# Substitutions in a nanobody against the ribonuclease P protein component

The binder covers a strongly basic surface on the ribonuclease P protein component from Desulfonatronovibrio. Arginines and lysines dominate this patch of helices, strands and loops, with a few aromatic and aliphatic side chains and an occasional acid among them. The binder is a nanobody, a single antibody domain that makes contact mainly through three loops, CDR1, CDR2 and CDR3. Every structure and outcome below is computed; nothing here has been measured in an experiment.

Target sequence: MVRLTYGRHLRITKRPLFQECYSRGRRYLTASFIIFIRPNDLPNFRLGIAVPGKVGTAVKRNRIKRLVRECFRLNQYQVKIKSDIVVVCKRKPGLENLNQAMVNNEIMTLLDRVARLKPGLDQS

Starting nanobody sequence: QVKLQESGGGLVQPGGSLRLSCASSVPFPPDELLGWYRQAPGKQRELVAGILSERYTNYADSVKGRFTISRDDAKNTVFLQMNSLTTEDTAVYYCNALRITDDDVGEYWGQGTQVTVSS

Predicted starting complex, target first:
Amino acid sequence: MVRLTYGRHLRITKRPLFQECYSRGRRYLTASFIIFIRPNDLPNFRLGIAVPGKVGTAVKRNRIKRLVRECFRLNQYQVKIKSDIVVVCKRKPGLENLNQAMVNNEIMTLLDRVARLKPGLDQS
Amino acid sequence: QVKLQESGGGLVQPGGSLRLSCASSVPFPPDELLGWYRQAPGKQRELVAGILSERYTNYADSVKGRFTISRDDAKNTVFLQMNSLTTEDTAVYYCNALRITDDDVGEYWGQGTQVTVSS
């Protein structure tokens, strides 16, 4: 039985790794996020989340981080790209109305499109 | 307060070259992500090239080897050298500056400059 967990080794927590993704990755936009995707040589994706301080209170920012983490946790086996993925929350009106279904739709629709554009370049 | 102004667009024949410039009203911080985006009729705006430093650049696959992004922080300017232009490069080109910190996301756009490649 496989637990739906998201291990610490799958997280990007260090500033230099965020910087690599920002500078060398491709940038994609959704309604609420800027998403950077940089191919890696690992068997799995890695996830970094940035919710800048001016987005709101710690409670609001932590809620947004949870929504993003839950999206990737629940869909981790459907994320086919072998990439470092950094999700940056934009400051915008209406973030308080953001819910799990909206976050899942924004992110997974994008990731599915990205996977189709570059389907397993290294399948060998 | 931050104002980005593009220049250098225009009409050019296929195979030709253009150099776009983007001047900023204030100095670029060293950690600012600078970039050029373009939007062709009926398409979404896409990243063409990005630069943090000479060692950290990124290009769309469609422009690799033909376009070169550079920055001159002393002149508060970012450039896009576009060579071997084709009709597929016809678009409005936008300068972008993006700074992501723990505190905020600062995102600034120019007004755009038209590039038209036709014979």

Residues are numbered sequentially along each chain, not by an antibody scheme. The covered surface includes target residues Arg15, Glu20, Tyr22, Ser23, Arg24, Arg27, Phe36, Lys54, Val88 and Arg91. The starting nanobody is the first parent, and the model does not place it reliably on the target.

1. What does a large aromatic do in place of an acid in CDR3, with Glu107 to Tyr? The variant ranks lower, so the parent stays. Neither binder is placed well enough for contacts to explain this. Losing a negative charge opposite a basic surface is one plausible reason.

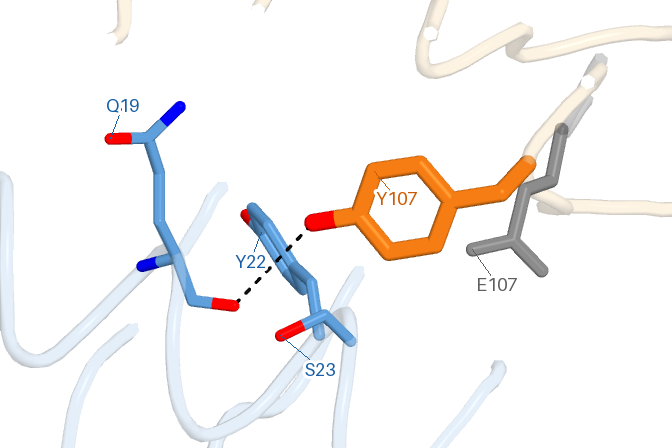
Close-up of Glu107 to Tyr, old side chain gray, new one orange and target residues Gln19, Tyr22 and Ser23 blue, with the old binder laid onto the new pose. Each close-up shows one of several predicted models, with close polar atoms joined by dashes; the text follows the consensus of the predictions, so the two can differ.

2. Does CDR3 tolerate losing a side chain altogether, with Asp104 to Gly? This variant ranks worse than the parent, which is kept. The contacts are again unresolved, but glycine removes both a charge and the carbon that carries it, and either loss could matter.

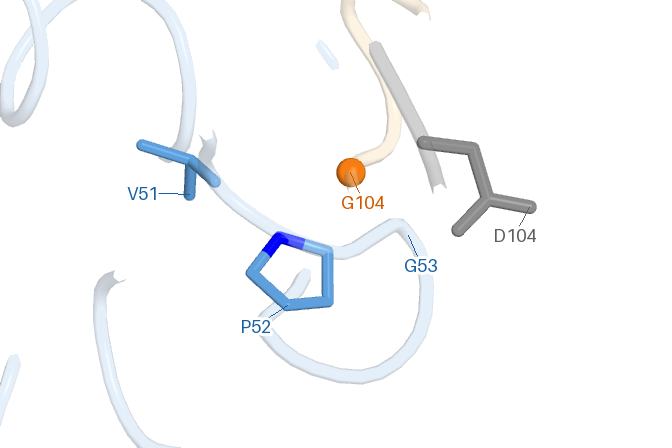
Close-up of Asp104 to Gly with target residues Val51, Pro52 and Gly53, the old binder laid onto the new pose.

3. In CDR2, how does a neutral aromatic compare with a positive charge, in Arg55 to Tyr? Predicted affinity decreases, and Arg55 remains. With no dependable placement before or after, the contacts offer no explanation.

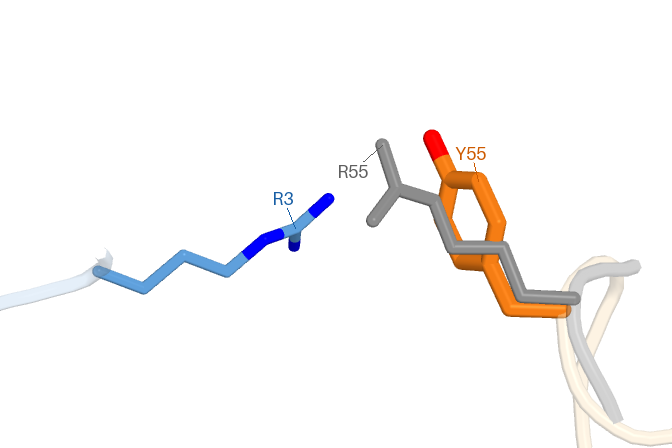
Close-up of Arg55 to Tyr with target residue Arg3, the old binder laid onto the new pose.

4. How much does a slightly shorter aliphatic side chain change in CDR3, with Leu98 to Val? The variant is predicted to bind more weakly, and the parent is unchanged. The contacts cannot be read in either model; valine's smaller nonpolar surface may be part of the cause.

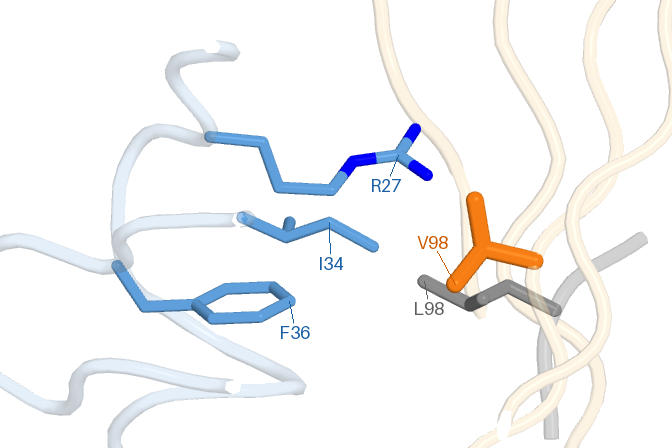
Close-up of Leu98 to Val with target residues Arg27, Ile34 and Phe36.

5. What follows when CDR2 exchanges an aromatic for a flexible positive charge, Tyr56 to Lys? The variant ranks higher and becomes the parent, carrying Lys56 forward. Tyr56 had no reliable placement, whereas Lys56 lightly touches the target's Glu20 and Arg24. Attraction to Glu20 may help, though Arg24 carries the same charge as the lysine.

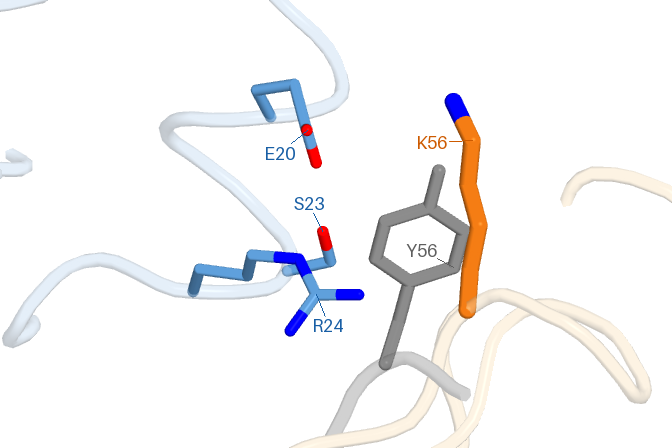
Close-up of Tyr56 to Lys with target residues Glu20, Ser23 and Arg24.

6. Can a smaller polar side chain stand in at the start of CDR3, with Asn96 to Thr? It ranks far worse, and Asn96 stays. In the parent, Asn96 hydrogen-bonds to the target's Arg27; the threonine variant has no trustworthy placement. Threonine's shorter side chain, with a hydroxyl in place of the amide, may not replace that bond.

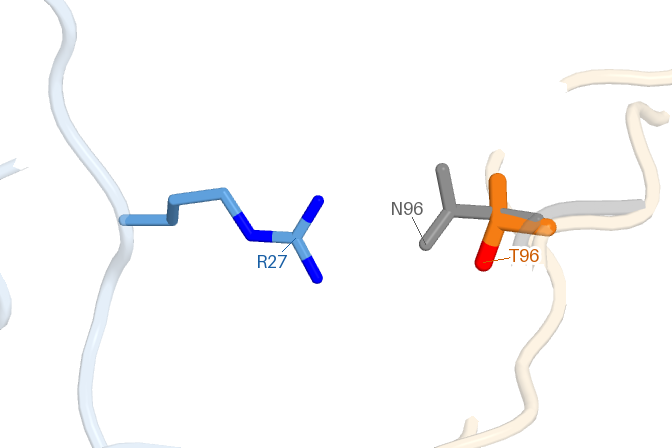
Close-up of Asn96 to Thr with target residue Arg27, the variant laid onto the earlier design's pose.

7. What if the CDR3 acid becomes a longer, neutral amide, Asp104 to Gln? Predicted affinity drops sharply, so the parent keeps Asp104. That aspartate lies against the target's Lys54 and forms a salt bridge with Arg91, while the glutamine variant cannot be placed confidently. Loss of the negative charge between two basic residues is the likely reason.

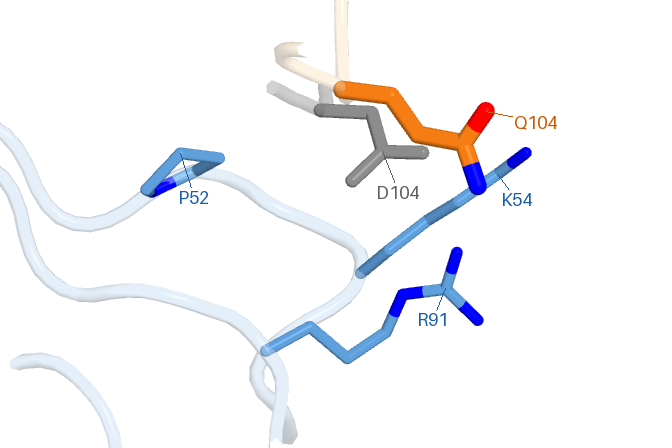
Close-up of Asp104 to Gln with target residues Pro52, Lys54 and Arg91, the variant laid onto the earlier design's pose.

8. How do two tyrosines fare together, Pro29 to Tyr in CDR1 and Glu107 to Tyr in CDR3? The pair ranks far lower, and neither substitution is adopted. Pro29 has no lasting contact with the target, but Glu107 forms a salt bridge with Arg27. The variant's own contacts are unclear. Losing that charge pair may contribute, though the two effects are not separated here.

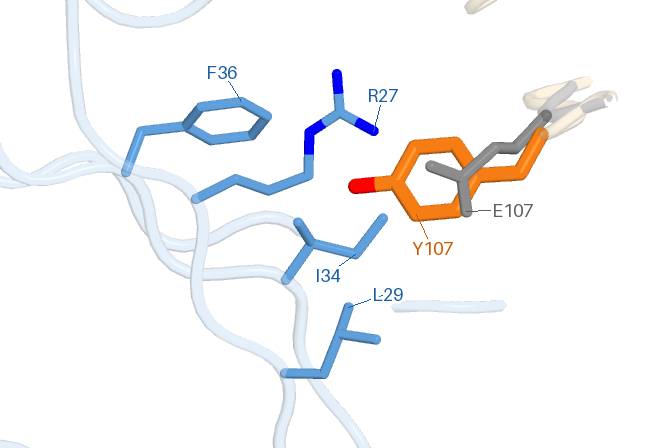
Close-up of Glu107 to Tyr with target residues Arg27, Leu29, Ile34 and Phe36, the variant laid onto the earlier design's pose.

9. If the charge is kept but the side chain grows by one carbon, as in Asp104 to Glu, does the site accept it? The variant ranks worse, and Asp104 stays. The parent's aspartate again touches Lys54 and pairs with Arg91, while the glutamate's contacts are uncertain. Charge alone therefore seems insufficient; the shorter acid may simply fit better.

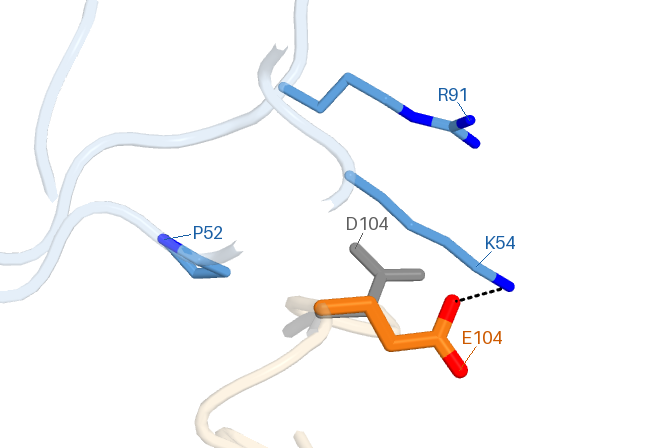
Close-up of Asp104 to Glu with target residues Pro52, Lys54 and Arg91.

10. What does an aromatic ring do where CDR2 has a small amide, in Asn58 to His? The variant is predicted to bind more weakly, and the parent is retained. Asn58's side chain hydrogen-bonds to the backbone of the target's Ser23 and rests against Arg24. Histidine has no dependable placement; its greater bulk may suit this spot less well.

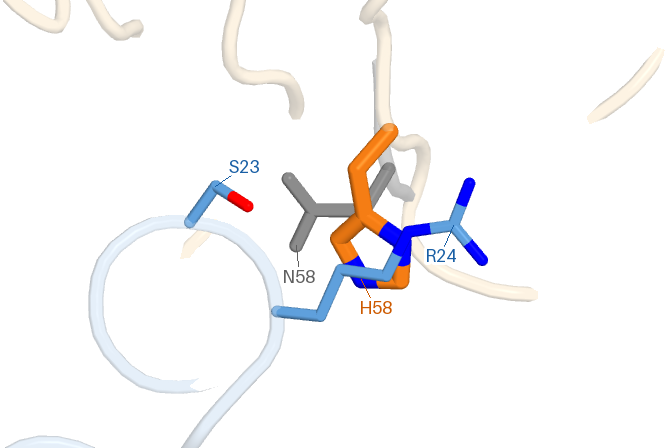
Close-up of Asn58 to His with target residues Ser23 and Arg24.

11. What happens when a bulky CDR2 side chain is stripped away, Leu52 to Gly? This variant ranks better and becomes the parent, now with Gly52 and Lys56. Leu52 lay against the target's Gln19, whereas Gly52 only grazes Ser23. The whole pose shifts: binder Leu33 leaves Ser23 for Tyr22 and Phe36, and the backbone of Leu34 hydrogen-bonds to Arg27. Hydrogen bonds from Tyr37 to Arg27 and from the Thr57 backbone to Arg24 disappear. Removing bulk may let the binder settle differently.

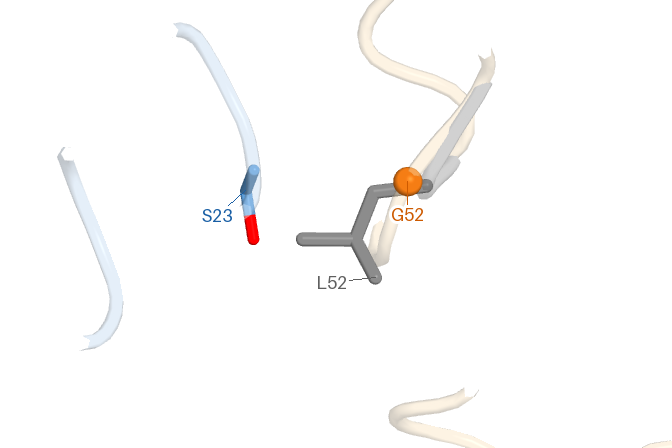
Close-up of Leu52 to Gly with target residue Ser23, the old binder laid onto the new pose.

12. Would an aromatic ring serve in CDR1, with Leu33 to Phe? It ranks far worse, and Leu33 stays. The leucine sits against the target's Tyr22 and Phe36; the phenylalanine variant gives no reliable contacts. Both side chains are nonpolar, so the larger size of phenylalanine is the likelier difficulty.

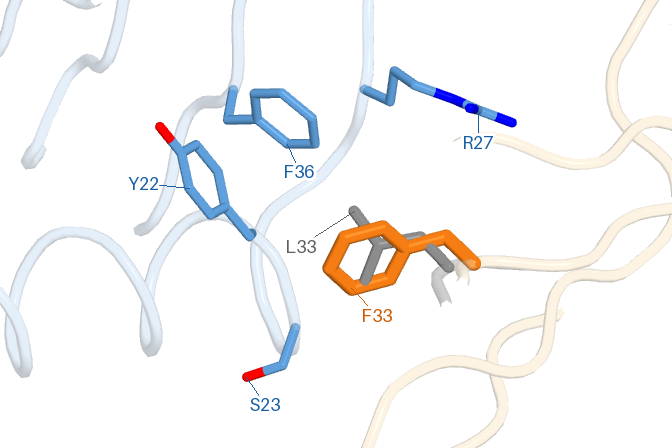
Close-up of Leu33 to Phe with target residues Tyr22, Ser23, Arg27 and Phe36.

13. And a ring with a hydroxyl at the same position, Leu33 to Tyr? Predicted affinity decreases again, leaving the parent unchanged. Tyr33 still touches Tyr22 but exchanges Phe36 for Ser23. Elsewhere, Tyr37 gains a hydrogen bond to Arg27 and Leu98 meets Arg27, while the Leu34 backbone bond to Arg27, the Lys56 contact with Ser23 and the Asn58 bond to the backbone of Gly25 are lost. A larger ring may fit this nonpolar contact poorly.

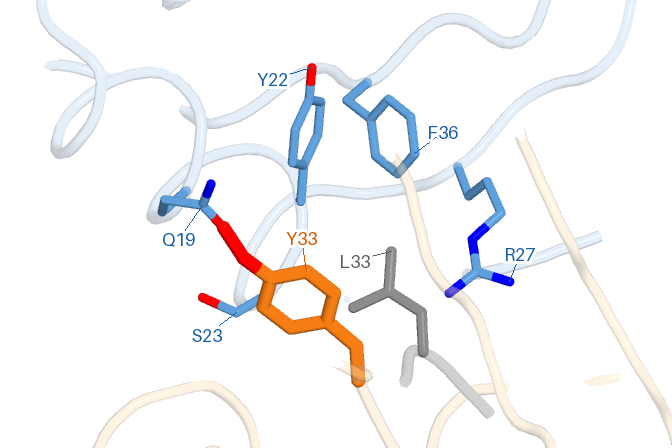
Close-up of Leu33 to Tyr with target residues Gln19, Tyr22, Ser23, Arg27 and Phe36.

14. What do two added acids do together, Arg55 to Asp in CDR2 and Gly106 to Glu in CDR3? The double variant ranks higher and becomes the parent, with Asp55 and Glu106 both carried forward. None of the four side chains, old or new, holds a steady target contact. Longer-range attraction to the basic surface might contribute, but neither substitution can be credited separately.

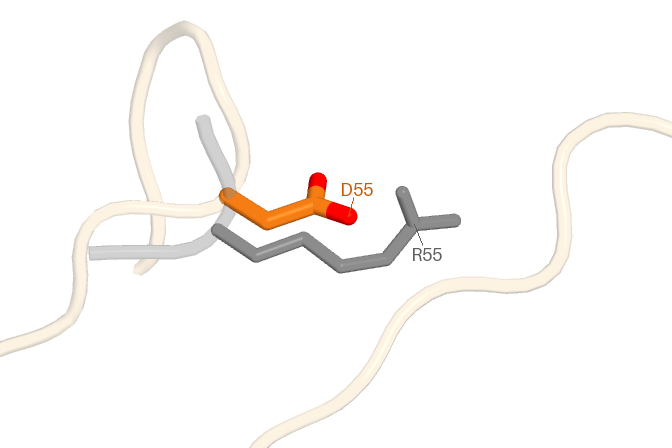
Close-up of Arg55 to Asp, where no target residue is close enough to be drawn.

15. How does CDR3 respond to Ile100 to Tyr combined with Asp104 to Ile? This variant ranks far lower, and both original residues remain. Ile100 nestles among the target's Tyr22, Phe36 and Val88, while Asp104 lies against Lys54. Neither replacement is placed confidently. Putting a nonpolar side chain beside a lysine is a plausible cost, but the pair cannot show which change matters more.

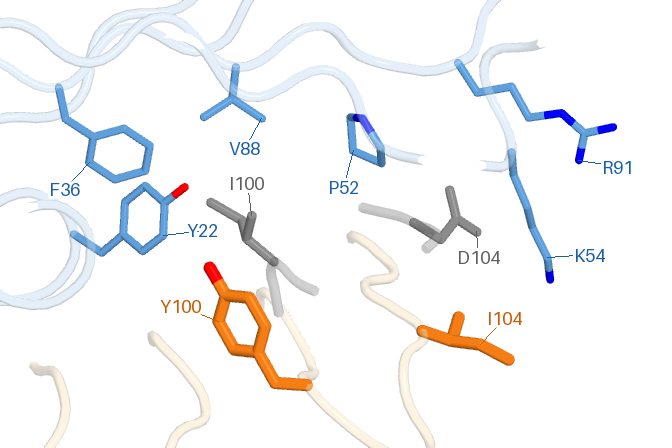
Close-up of Ile100 to Tyr and Asp104 to Ile with target residues Tyr22, Phe36, Pro52, Lys54, Val88 and Arg91.

16. What if a CDR1 acid becomes its neutral amide, Glu32 to Gln? The variant is predicted to bind more tightly and becomes the parent, carrying Gln32. Neither side chain has a steady target contact. The only recorded gain is distant, with Val105 of CDR3 now touching the target's Pro52. That does not really explain the result, since losing a negative charge near a basic surface would not obviously help.

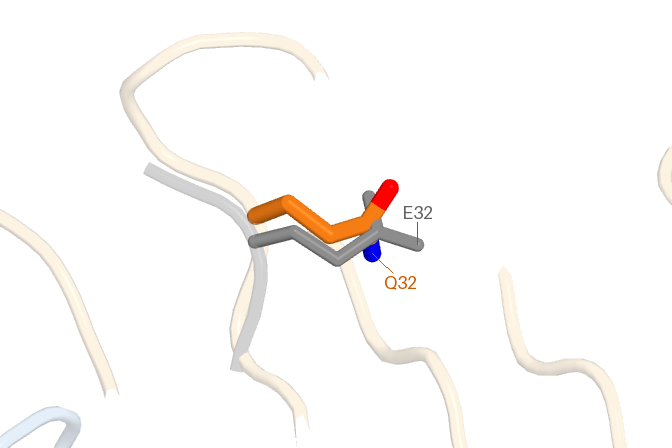
Close-up of Glu32 to Gln, where no target residue is close enough to be drawn.

17. Does the newer parent accept Asn58 to His? It ranks far worse, and Asn58 stays. The side-chain hydrogen bond moves from the backbone of Ser23 to that of Arg24, and histidine lies against both Arg24 and Arg26. Asn96 and Leu98 gain contacts with Arg27, but Trp109 loses Leu29. More contacts do not mean a better prediction here; the bulkier ring may disturb the fit.

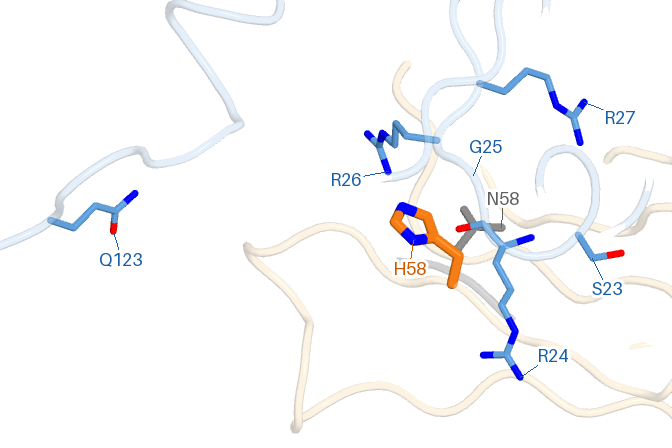
Close-up of Asn58 to His with target residues Ser23, Arg24, Gly25, Arg26, Arg27 and Gln123.

18. What do Leu33 to Tyr in CDR1 and Gly52 to Leu in CDR2 do as a pair? Predicted affinity falls sharply, and the parent keeps Leu33 and Gly52. Tyr33 exchanges Phe36 for Ser23, and Leu52 also lies against Ser23. New contacts arise from Tyr37, Leu98 and the Asp55 backbone, while Leu34, Leu47 and Lys56 each lose one. Extra bulk at both positions may be unfavorable, but their shares are unknown.

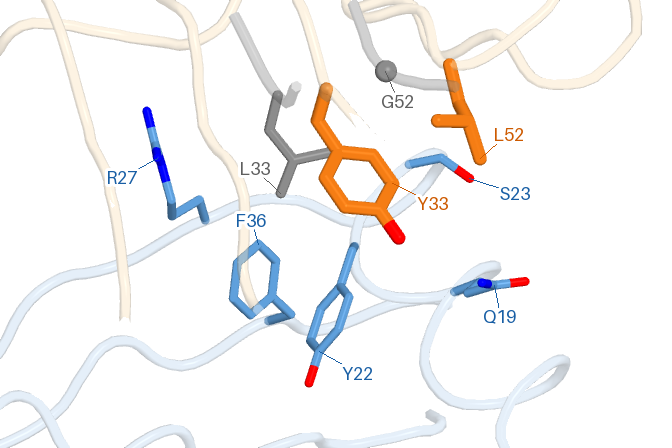
Close-up of Leu33 to Tyr and Gly52 to Leu with target residues Gln19, Tyr22, Ser23, Arg27 and Phe36.

The overall best is the parent from question 16, with Gln32, Gly52, Asp55, Lys56 and Glu106. It ranks far higher than the starting nanobody, and its modelled interface is moderately confident.

Final nanobody sequence: QVKLQESGGGLVQPGGSLRLSCASSVPFPPDQLLGWYRQAPGKQRELVAGIGSEDKTNYADSVKGRFTISRDDAKNTVFLQMNSLTTEDTAVYYCNALRITDDDVEEYWGQGTQVTVSS

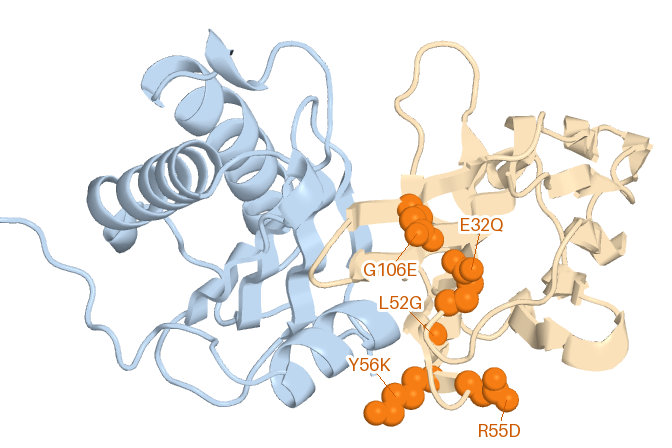
The whole final complex, target pale blue and binder pale orange, with the side chains that differ from the start as orange spheres.

What does this target want from a binder? The predictions favor compact nonpolar side chains against its Tyr22, Phe36 and Val88: Leu33, where both larger rings rank worse, and Ile100, though that position was changed only in a pair. Leu98 also beats valine, in the starting design.

Opposite Lys54 and Arg91, they favor a short acid. At position 104, Gly, Gln and Glu all rank below Asp, and Ile fails in a pair. Asp102 and Asp103 form modelled salt bridges with Arg15 and Lys54, but were never varied. Glu107 is also better kept than changed to tyrosine.

Near Glu20, Ser23 and Arg24, the predictions favor Lys56, a small residue at 52 and the compact amide Asn58; histidine ranks worse there in two parents. Asn96 is preferred to threonine. The gains involving positions 32, 55 and 106 lack a direct contact to explain them, so they are weaker guides. Above all, avoid adding bulk at 33 or 58, or giving up the acid at 104.